Mutations in a nanobody designed against an NTF2 domain-containing protein

The target is an NTF2 domain-containing protein from the fungal family Physalacriaceae. Its sequence, possibly a single domain, is: MSAPSPVSESQYKDAEKWIEDFYHLMGTLDLPKFTSTYLKEDVLFHFTNLPPMKGRESLFSVFGLLGGVCTSITHKVTDLKVLSDRIMAASTVDYIFINGEQCSMNAFAILHKTPEEEQASQYFIYGDFTPCYQILGNLKAAAEAEESEART

The site is largely helical, mixing hydrophobic side chains, accessible backbone and charged residues. All structures and binding outcomes here come from computation, and none is measured.

The starting binder is a 121-residue nanobody: DVQLVESGGGLVQAGGSLRLSCAASGFTFRLNPMYWGRQAPGKGREWVSFIDAIRGRAAYASSVKGRFTISRDNAKNTLYLQMNNLKPEDTALYYCAKDTFSGGIIHVDSWGQGTQVTVSS

Predicted starting complex, target first:
């Protein structure tokens, strides 16, 4: 078997724009639009240690919970490697929640696509979501307490 | 504590319409994305539609796009599925579902009992 080869300078620039546009659309928090724009319908989604999941809808669980309680999610790419069959991006991700709380994390992504493809066939996400999930949990607990008081 | 109760199913002729409802309680409905799924006889569970919590953005399985519309009423803790131009292949038990987050893991494992939709030709 052969290893993936490097890409041309123009292909690297195209990939750089692609990943920037990908994260920009993701940051609008329009899950249906970003998944249909940049991911194949049968995409294989790999989220941390979870078993791989098939289909664009598999991202709705992961992204829907956090995205539904954030006013802003912003990626800044800090390192990028481009091969003939994949894009690999390190980023920092800043979250602003609806209650004004914020967190930041480091993330790493692998998108399986050739330079000529517009949509990725596989999407890997690595990162420690613990701080964001703690804020999410606190938000839900506070909302539950508020609703319980309203019923009394 | 979590309860999801579907209603609105029934027998309808092909080309007809039905509106499903899902009454939710025991969790903060307005902060949760919501889902419709279905299970036809002898088949596995199939995703049908998704709606996010705050922005009302929706997605649909290709088999129902353009015919089904998901909506939600956060004030009534109710999820809806408007089903138009129904086909016999839409015959299934329809479930609403929510995400569950526990122990750092996201699960879609809270489903209602379902409401039966039967489409005759």
């Amino acid at each position: 078997m052969s290893a993936p080869s490097p890409v041309s300078e123009s292909q690297y620039k195209d990939a750089e724009k692609w990943i920037e546009d990908f994260y920009h659309l993701m940051g609008t928090l329009d899950l249906p639009k970003f998944t249909s724009t940049y991911l194949k319908e049968d995409v294989l989604f790999h989220f941390t240690n979870l078993p791989p999941m098939k289909g664009r809808e598999s991202l709705f669980s992961v992204f829907g919970l956090l995205g539904g309680v954030c006013t802003s999610i912003t990626h800044k790419v800090t390192d990028l490697k481009v091969l003939s069959d994949r894009i690999m991006a390190a980023s920092t991700v800043d979250y602003i929640f609806i209650n004004g709380e914020q967190c930041s994390m480091n993330a790493f992504a692998i998108l399986h696509k050739t330079p000529e493809e517009e949509q990725a066939s596989q999407y890997f996400i690595y990162g420690d979501f613990t701080p964001c999930y703690q804020i999410l949990g606190n938000l839900k607990a506070a909302a539950e307490a508020e609703e319980s008081e309203a019923r009394t | 504590d979590v309860q999801l109760v579907e209603s609105g199913g029934g027998l309808v002729q092909a080309g007809g319409s039905l509106r499903l409802s899902c009454a939710a309680s025991g969790f903060t409905f307005r902060l949760n994305p919501m889902y419709w799924g279905r299970q036809a006889p002898g088949k596995g569970r199939e995703w049908v539609s998704f709606i996010d919590a705050i922005r009302g953005r929706a997605a649909y399985a290709s088999s129902v796009k353009g015919r089904f519309t998901i909506s939600r009423d956060n004030a009534k803790n109710t999820l809806y599925l408007q089903m138009n131009n129904l086909k016999p292949e839409d015959t299934a038990l329809y479930y609403c579902a929510k995400d569950t987050f526990s122990g750092g893991i996201i699960h879609v494992d809270s489903w209602g009992q379902g409401t039966q939709v039967t489409v005759s030709s």

Numbering runs sequentially along each chain, without an antibody scheme, and residues belong to the binder unless marked as the target's. Each candidate is made from, and compared with, the best design so far, called the incumbent.

The first candidate combines F to S at position 50, I to R at 54 and I to N at 106. These substitutions reduce predicted affinity. In CDR2, S50 offers target F60 much less surface than the former ring, while in CDR3, N106 abandons target S61, V62 and L65. The binder shifts, and R54 takes over R55's hydrogen bonds to the backbone of target G67 and C70. Lost hydrophobic packing is a plausible cause.

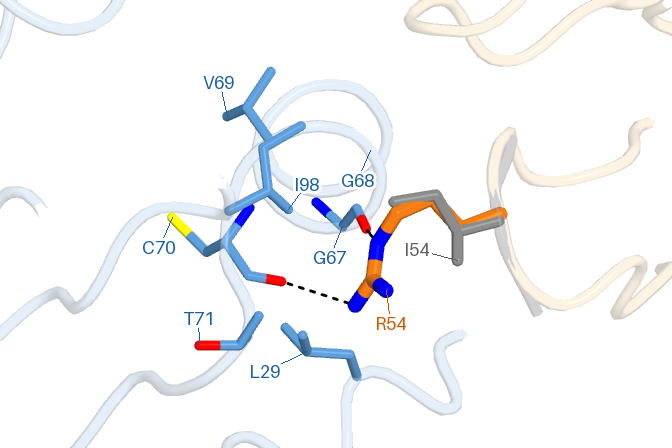
I to R at position 54 near target G67, G68 and C70, with the old side chain gray, the new one orange and target residues blue. Here and below, any dashes link polar atoms that lie close in one sampled model; the text goes by what most predictions agree on, which may be fewer bonds.

Y to L at position 35, R to Y at 57 and A to Y at 59, when placed in the incumbent, shift predicted binding very unfavorably. Originally, Y35 in CDR1 bonds to the backbone of target F60 and S61, R57 pairs with target D30, and A59 lies against target P32 and F60. The new tyrosines may crowd CDR2, but the complex is too uncertain to show this.

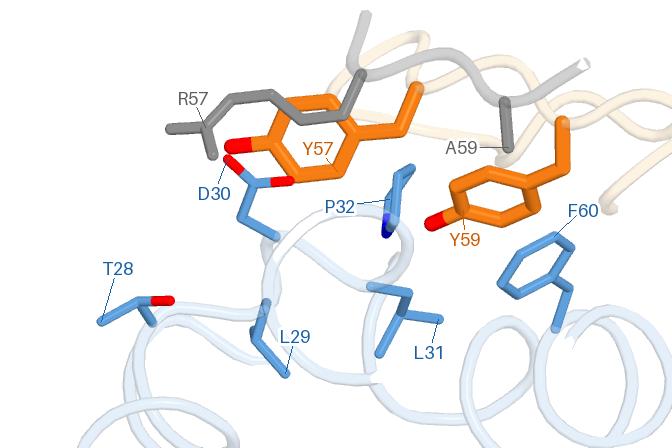
A to Y at position 59 and R to Y at 57, near target D30, P32 and F60.

The variant with G to N at position 26, Y to V at 35 and F to R at 101 is expected to bind worse. Position 26 makes no lasting contact either way, and the short V35 loses the tyrosine's backbone bonds. R101 lies on target L65, where F101 meets target Y133, and D99 and I106 both lose packing. The cost may be spread across CDR1 and CDR3.

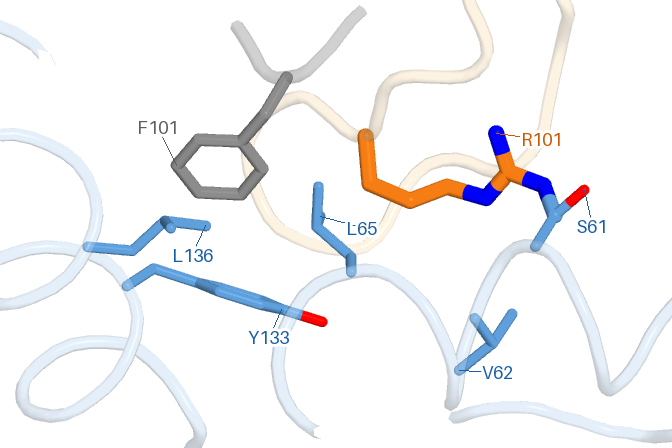
F to R at position 101, near target L65 and Y133.

In the presence of G to F at position 26, R to K at 30 and D to E at 52, modelled binding appears diminished. K30 keeps the positive charge but loses the salt bridge to target E147, perhaps for want of arginine's reach. F26 finds no stable partner, and E52 only grazes target L29 and L31. R55 also loses its bond to target G67.

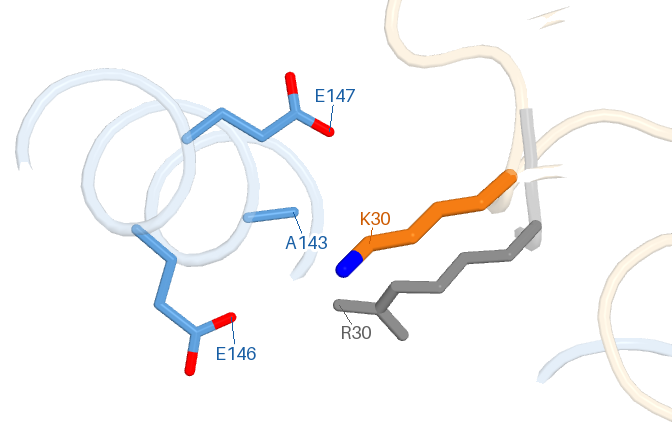
R to K at position 30, near target A143, E146 and E147.

With P to A at position 33, R to N at 57 and F to W at 101, the binder's predicted hold is essentially unchanged. A33 keeps target G64 but leaves target L65, and N57 stays against target D30 and P32 without the salt bridge. The larger W101 retains target Y133 and adds target L65 and L136. Gains and losses may cancel, and the mutations are not kept.

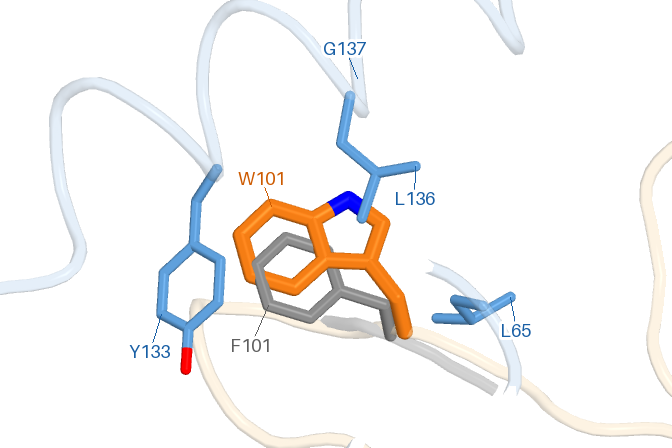
F to W at position 101, near target L65, Y133 and L136.

In this binder, Y to I at position 35, D to N at 99 and F to L at 101 do not appreciably alter computed binding. I35 gives up the tyrosine's backbone bonds, but N99 bonds to the backbone of target S61 and preserves the aspartate's packing, while L101 still meets target Y133. These similar replacements may keep enough of the interface intact. The starting design remains the incumbent.

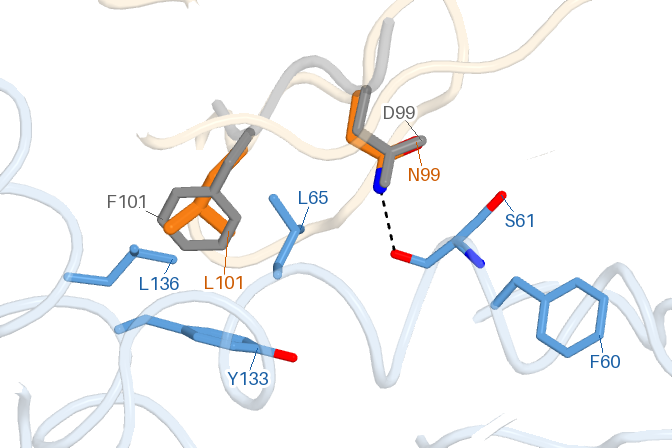
D to N at position 99 and F to L at 101, near target S61, L65 and Y133.

The substitutions T to N at position 28, R to F at 30 and Y to I at 35 greatly reduce predicted affinity. No reliable binding geometry emerges. In the incumbent, T28 rests on target A143, and R30 forms a salt bridge with target E147 that phenylalanine cannot make. Because the preceding candidate tolerates I35, suspicion falls on positions 28 and 30, though neither is isolated.

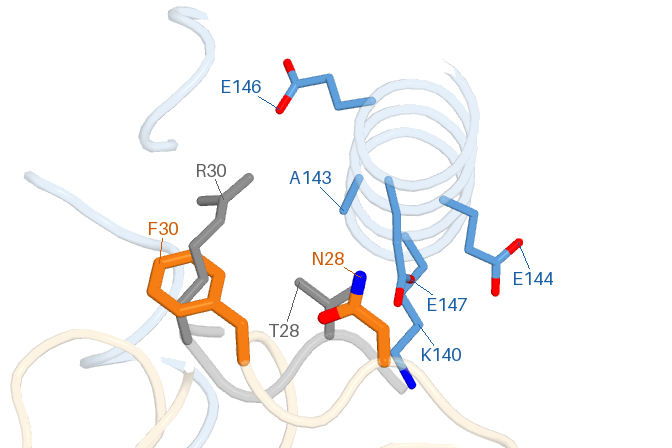
T to N at position 28 and R to F at 30, near target A143 and E147.

Placing L to W at position 31, R to K at 55 and R to Q at 57 in the incumbent shifts computed binding sharply for the worse. The original residues respectively touch target K140, bond to the backbone of target G67 and C70, and pair with target D30. Added bulk or the missing guanidinium groups could be responsible, but the binder cannot be placed with confidence.

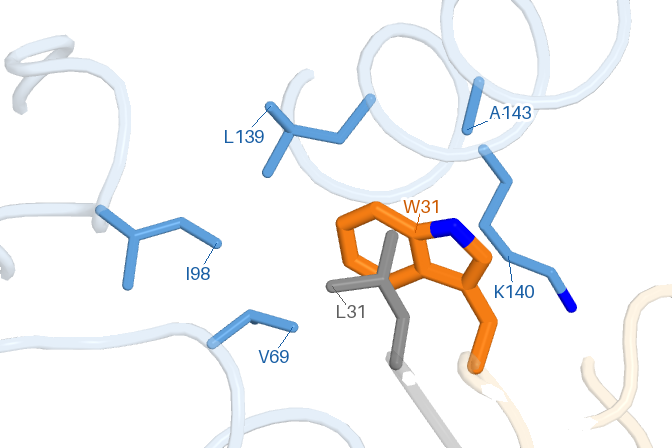
L to W at position 31, near target V69, L139 and K140.

The variant with D to W at position 52, A to Q at 53 and R to L at 55 is predicted to bind far worse. D52 and A53 only brush target L29 and G68, respectively, and both become larger, while leucine cannot supply R55's side-chain hydrogen bonds. The resulting structure is unreliable, so crowding and lost bonding remain conjectures.

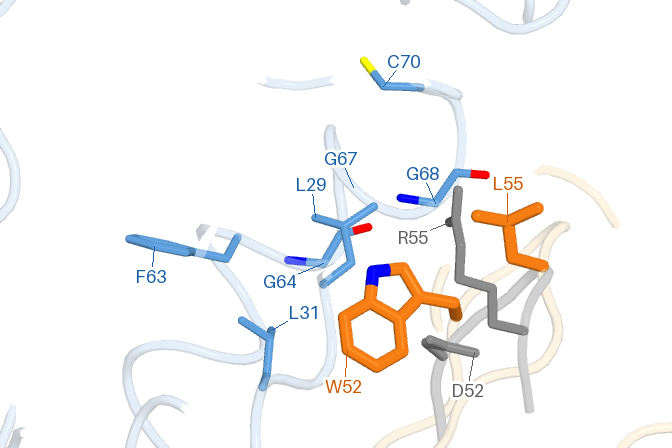
D to W at position 52 and R to L at 55, near target L29, G67 and C70.

In the presence of Y to W at position 35 alone, modelled binding appears enhanced. The tyrosine's backbone bonds give way to packing against target E57, F60 and S61. The broad indole seems to cover this helical surface well enough to outweigh those bonds, as well as the loss of R55's bond to target G67 and R57's contact with target P32. W35 is carried forward.

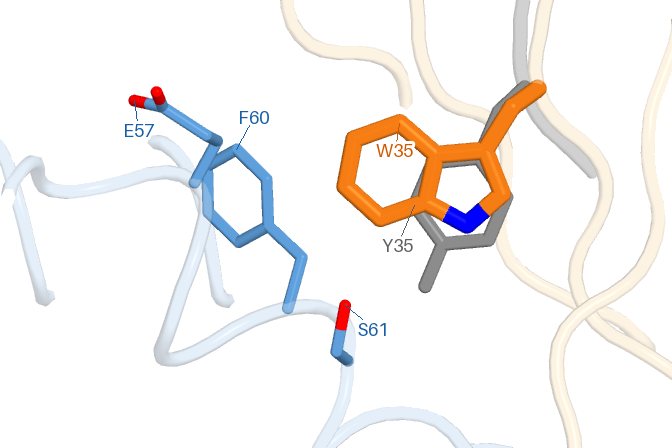
Y to W at position 35, near target E57, F60 and S61.

With A to M at position 59, the binder's predicted hold is much weaker. M59 keeps alanine's contacts with target P32 and F60 and adds target L31, while the binder's T28 gains a bond to the backbone of target K140. These gains do not explain the result. One possibility is that the space suits only a small side chain.

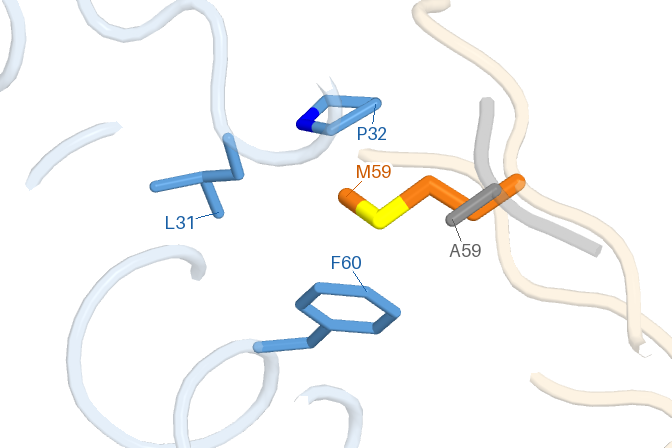
A to M at position 59, near target L31, P32 and F60.

In this binder, F to V at position 50 strongly reduces computed binding. Both residues touch target F60, so a change of partner is not the explanation. A short, branched valine probably cannot reproduce the broad contact between aromatic rings, which would also fit the earlier candidate carrying S50.

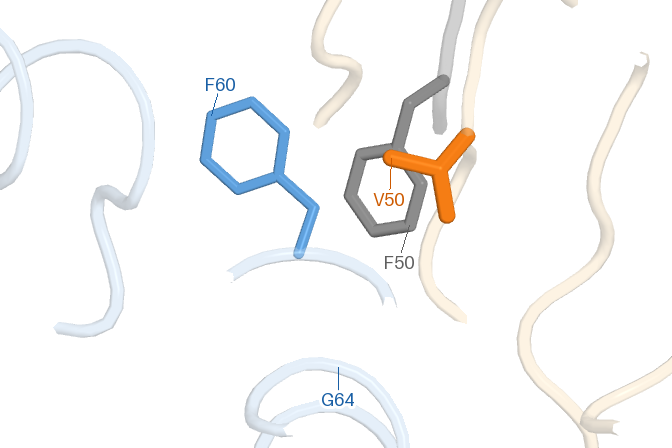
F to V at position 50, near target F60 and G64.

The substitutions N to Y at position 32, I to R at 54 and R to N at 57 enhance predicted affinity. Y32 exchanges a hydrogen bond to target K140 for packing on target K140 and L65. R54 replaces isoleucine's packing on target G68, V69 and I98 with bonds to the backbone of target G68 and C70, at a helix end where carbonyls are often free to accept them. R55 regains target G67, and N57 lies on target D30 and P32 without a salt bridge. R54 and N57 each appear in earlier candidates that bring no gain, so Y32 or the new context may matter. All three are kept.

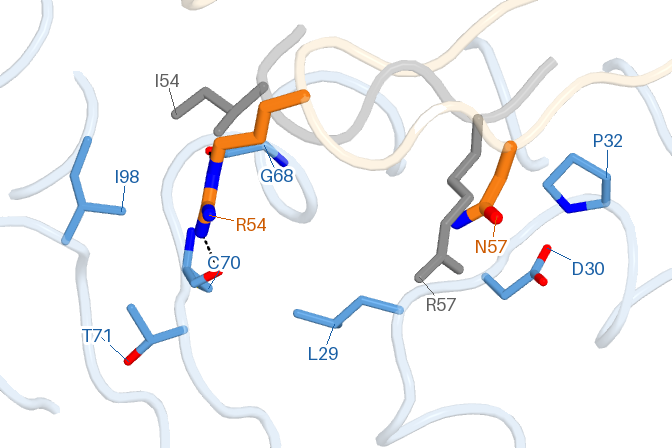
R to N at position 57 and I to R at 54, near target D30, P32, G68 and C70.

D to N at position 99, S to E at 102 and G to D at 103, when placed in the incumbent, favorably shift predicted binding. Whereas S102 has no stable partner, E102 forms a salt bridge with target K140. Position 99 remains marginal and 103 unengaged, but T100 now meets target L65, and F101 and I106 reach target L50. The charge pair and a resettled CDR3 may both contribute. This candidate becomes the incumbent.

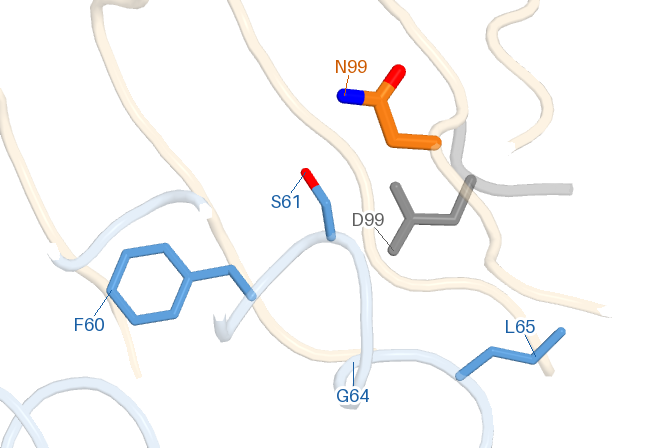
D to N at position 99, near target F60, S61 and L65.

The variant with D to N at position 52 is expected to bind worse. The amide bonds to the backbone of target L29, which aspartate only grazes, and N57 and N99 also gain hydrogen bonds. However, R55 releases target G67 and C70, and T100 leaves target L65. The negative charge of D52 may help hold R55 in position.

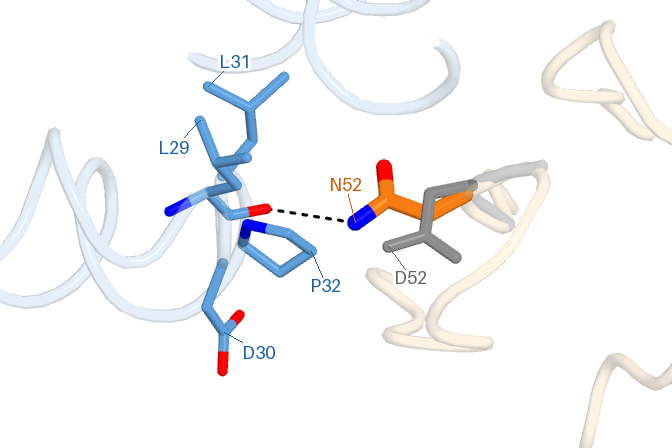
D to N at position 52, near target L29 and D30.

In the presence of R to L at position 55, E to Y at 102 and G to V at 104, modelled binding appears diminished. L55 touches target L29 and G67 without arginine's backbone bonds, and Y102 trades the salt bridge to target K140 for contact with target L136 and G137. V104, like glycine, scarcely reaches target L50. The new packing seems a poor exchange for the polar interactions, especially as Y32 and T100 also leave target L65.

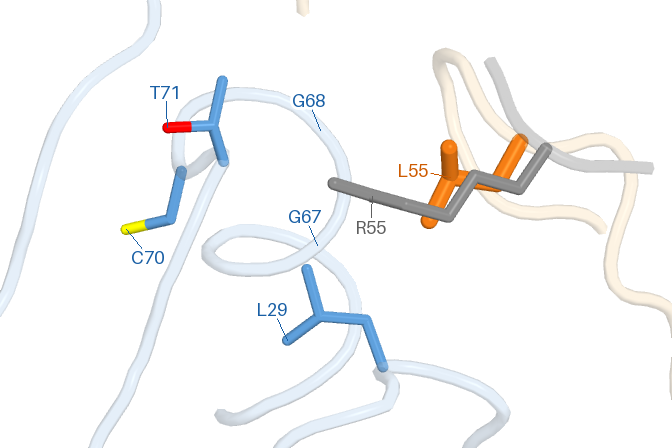
R to L at position 55, near target L29, G67 and C70.

With F to Y at position 50, N to I at 57 and G to L at 104, the binder's predicted hold is weaker. Y50 keeps target F60 but loses target P32, I57 retains asparagine's partners, and L104 gains target L66, F129 and Y133. Meanwhile Y32 leaves target L65, and R55's backbone bonds move from target G67 and C70 to target T28 and L29. These rearrangements may outweigh the added hydrophobic contact.

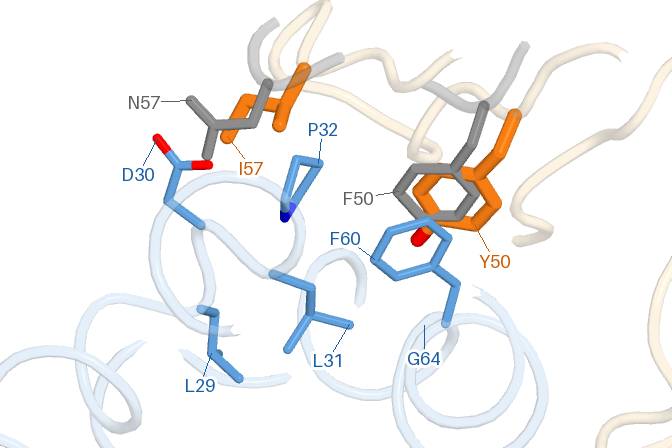
N to I at position 57 and F to Y at 50, near target D30, P32 and F60.

The best design overall carries Y32, W35, R54, N57, N99, E102 and D103. It has a confidently modelled interface and is predicted to bind far better than the starting nanobody. Its sequence is: DVQLVESGGGLVQAGGSLRLSCAASGFTFRLYPMWWGRQAPGKGREWVSFIDARRGNAAYASSVKGRFTISRDNAKNTLYLQMNNLKPEDTALYYCAKNTFEDGIIHVDSWGQGTQVTVSS

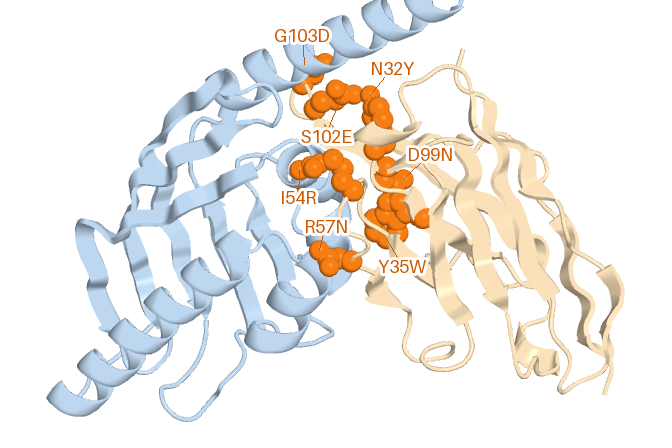
The final complex, with the target pale blue, the binder pale orange and side chains that differ from the start as orange spheres.

The predictions favor a binder that surrounds target F60 with aromatic side chains, namely W35, framework W47 and F50, beside a small A59. Single mutations support tryptophan over tyrosine at 35, phenylalanine over valine at 50 and alanine over methionine at 59. Nearby, Y32, P33 and T100 cover target L65, while hydrophobic F101 lies against target F47, L50, V62 and Y133, with I106 also on target L50.

Around this core, the predictions favor matched polar groups: arginines at 54 and 55 for the backbone of target G67, G68 and C70, aspartate at 52, arginine at 30 for target E147, and glutamate at 102 for target K140. Most of these preferences are inferred from combined mutations and are less certain, and position 57 appears not to need a charge. The changes to avoid are shrinking F50, enlarging A59, neutralizing D52, and adding contacts at the cost of R55's bond to target C70.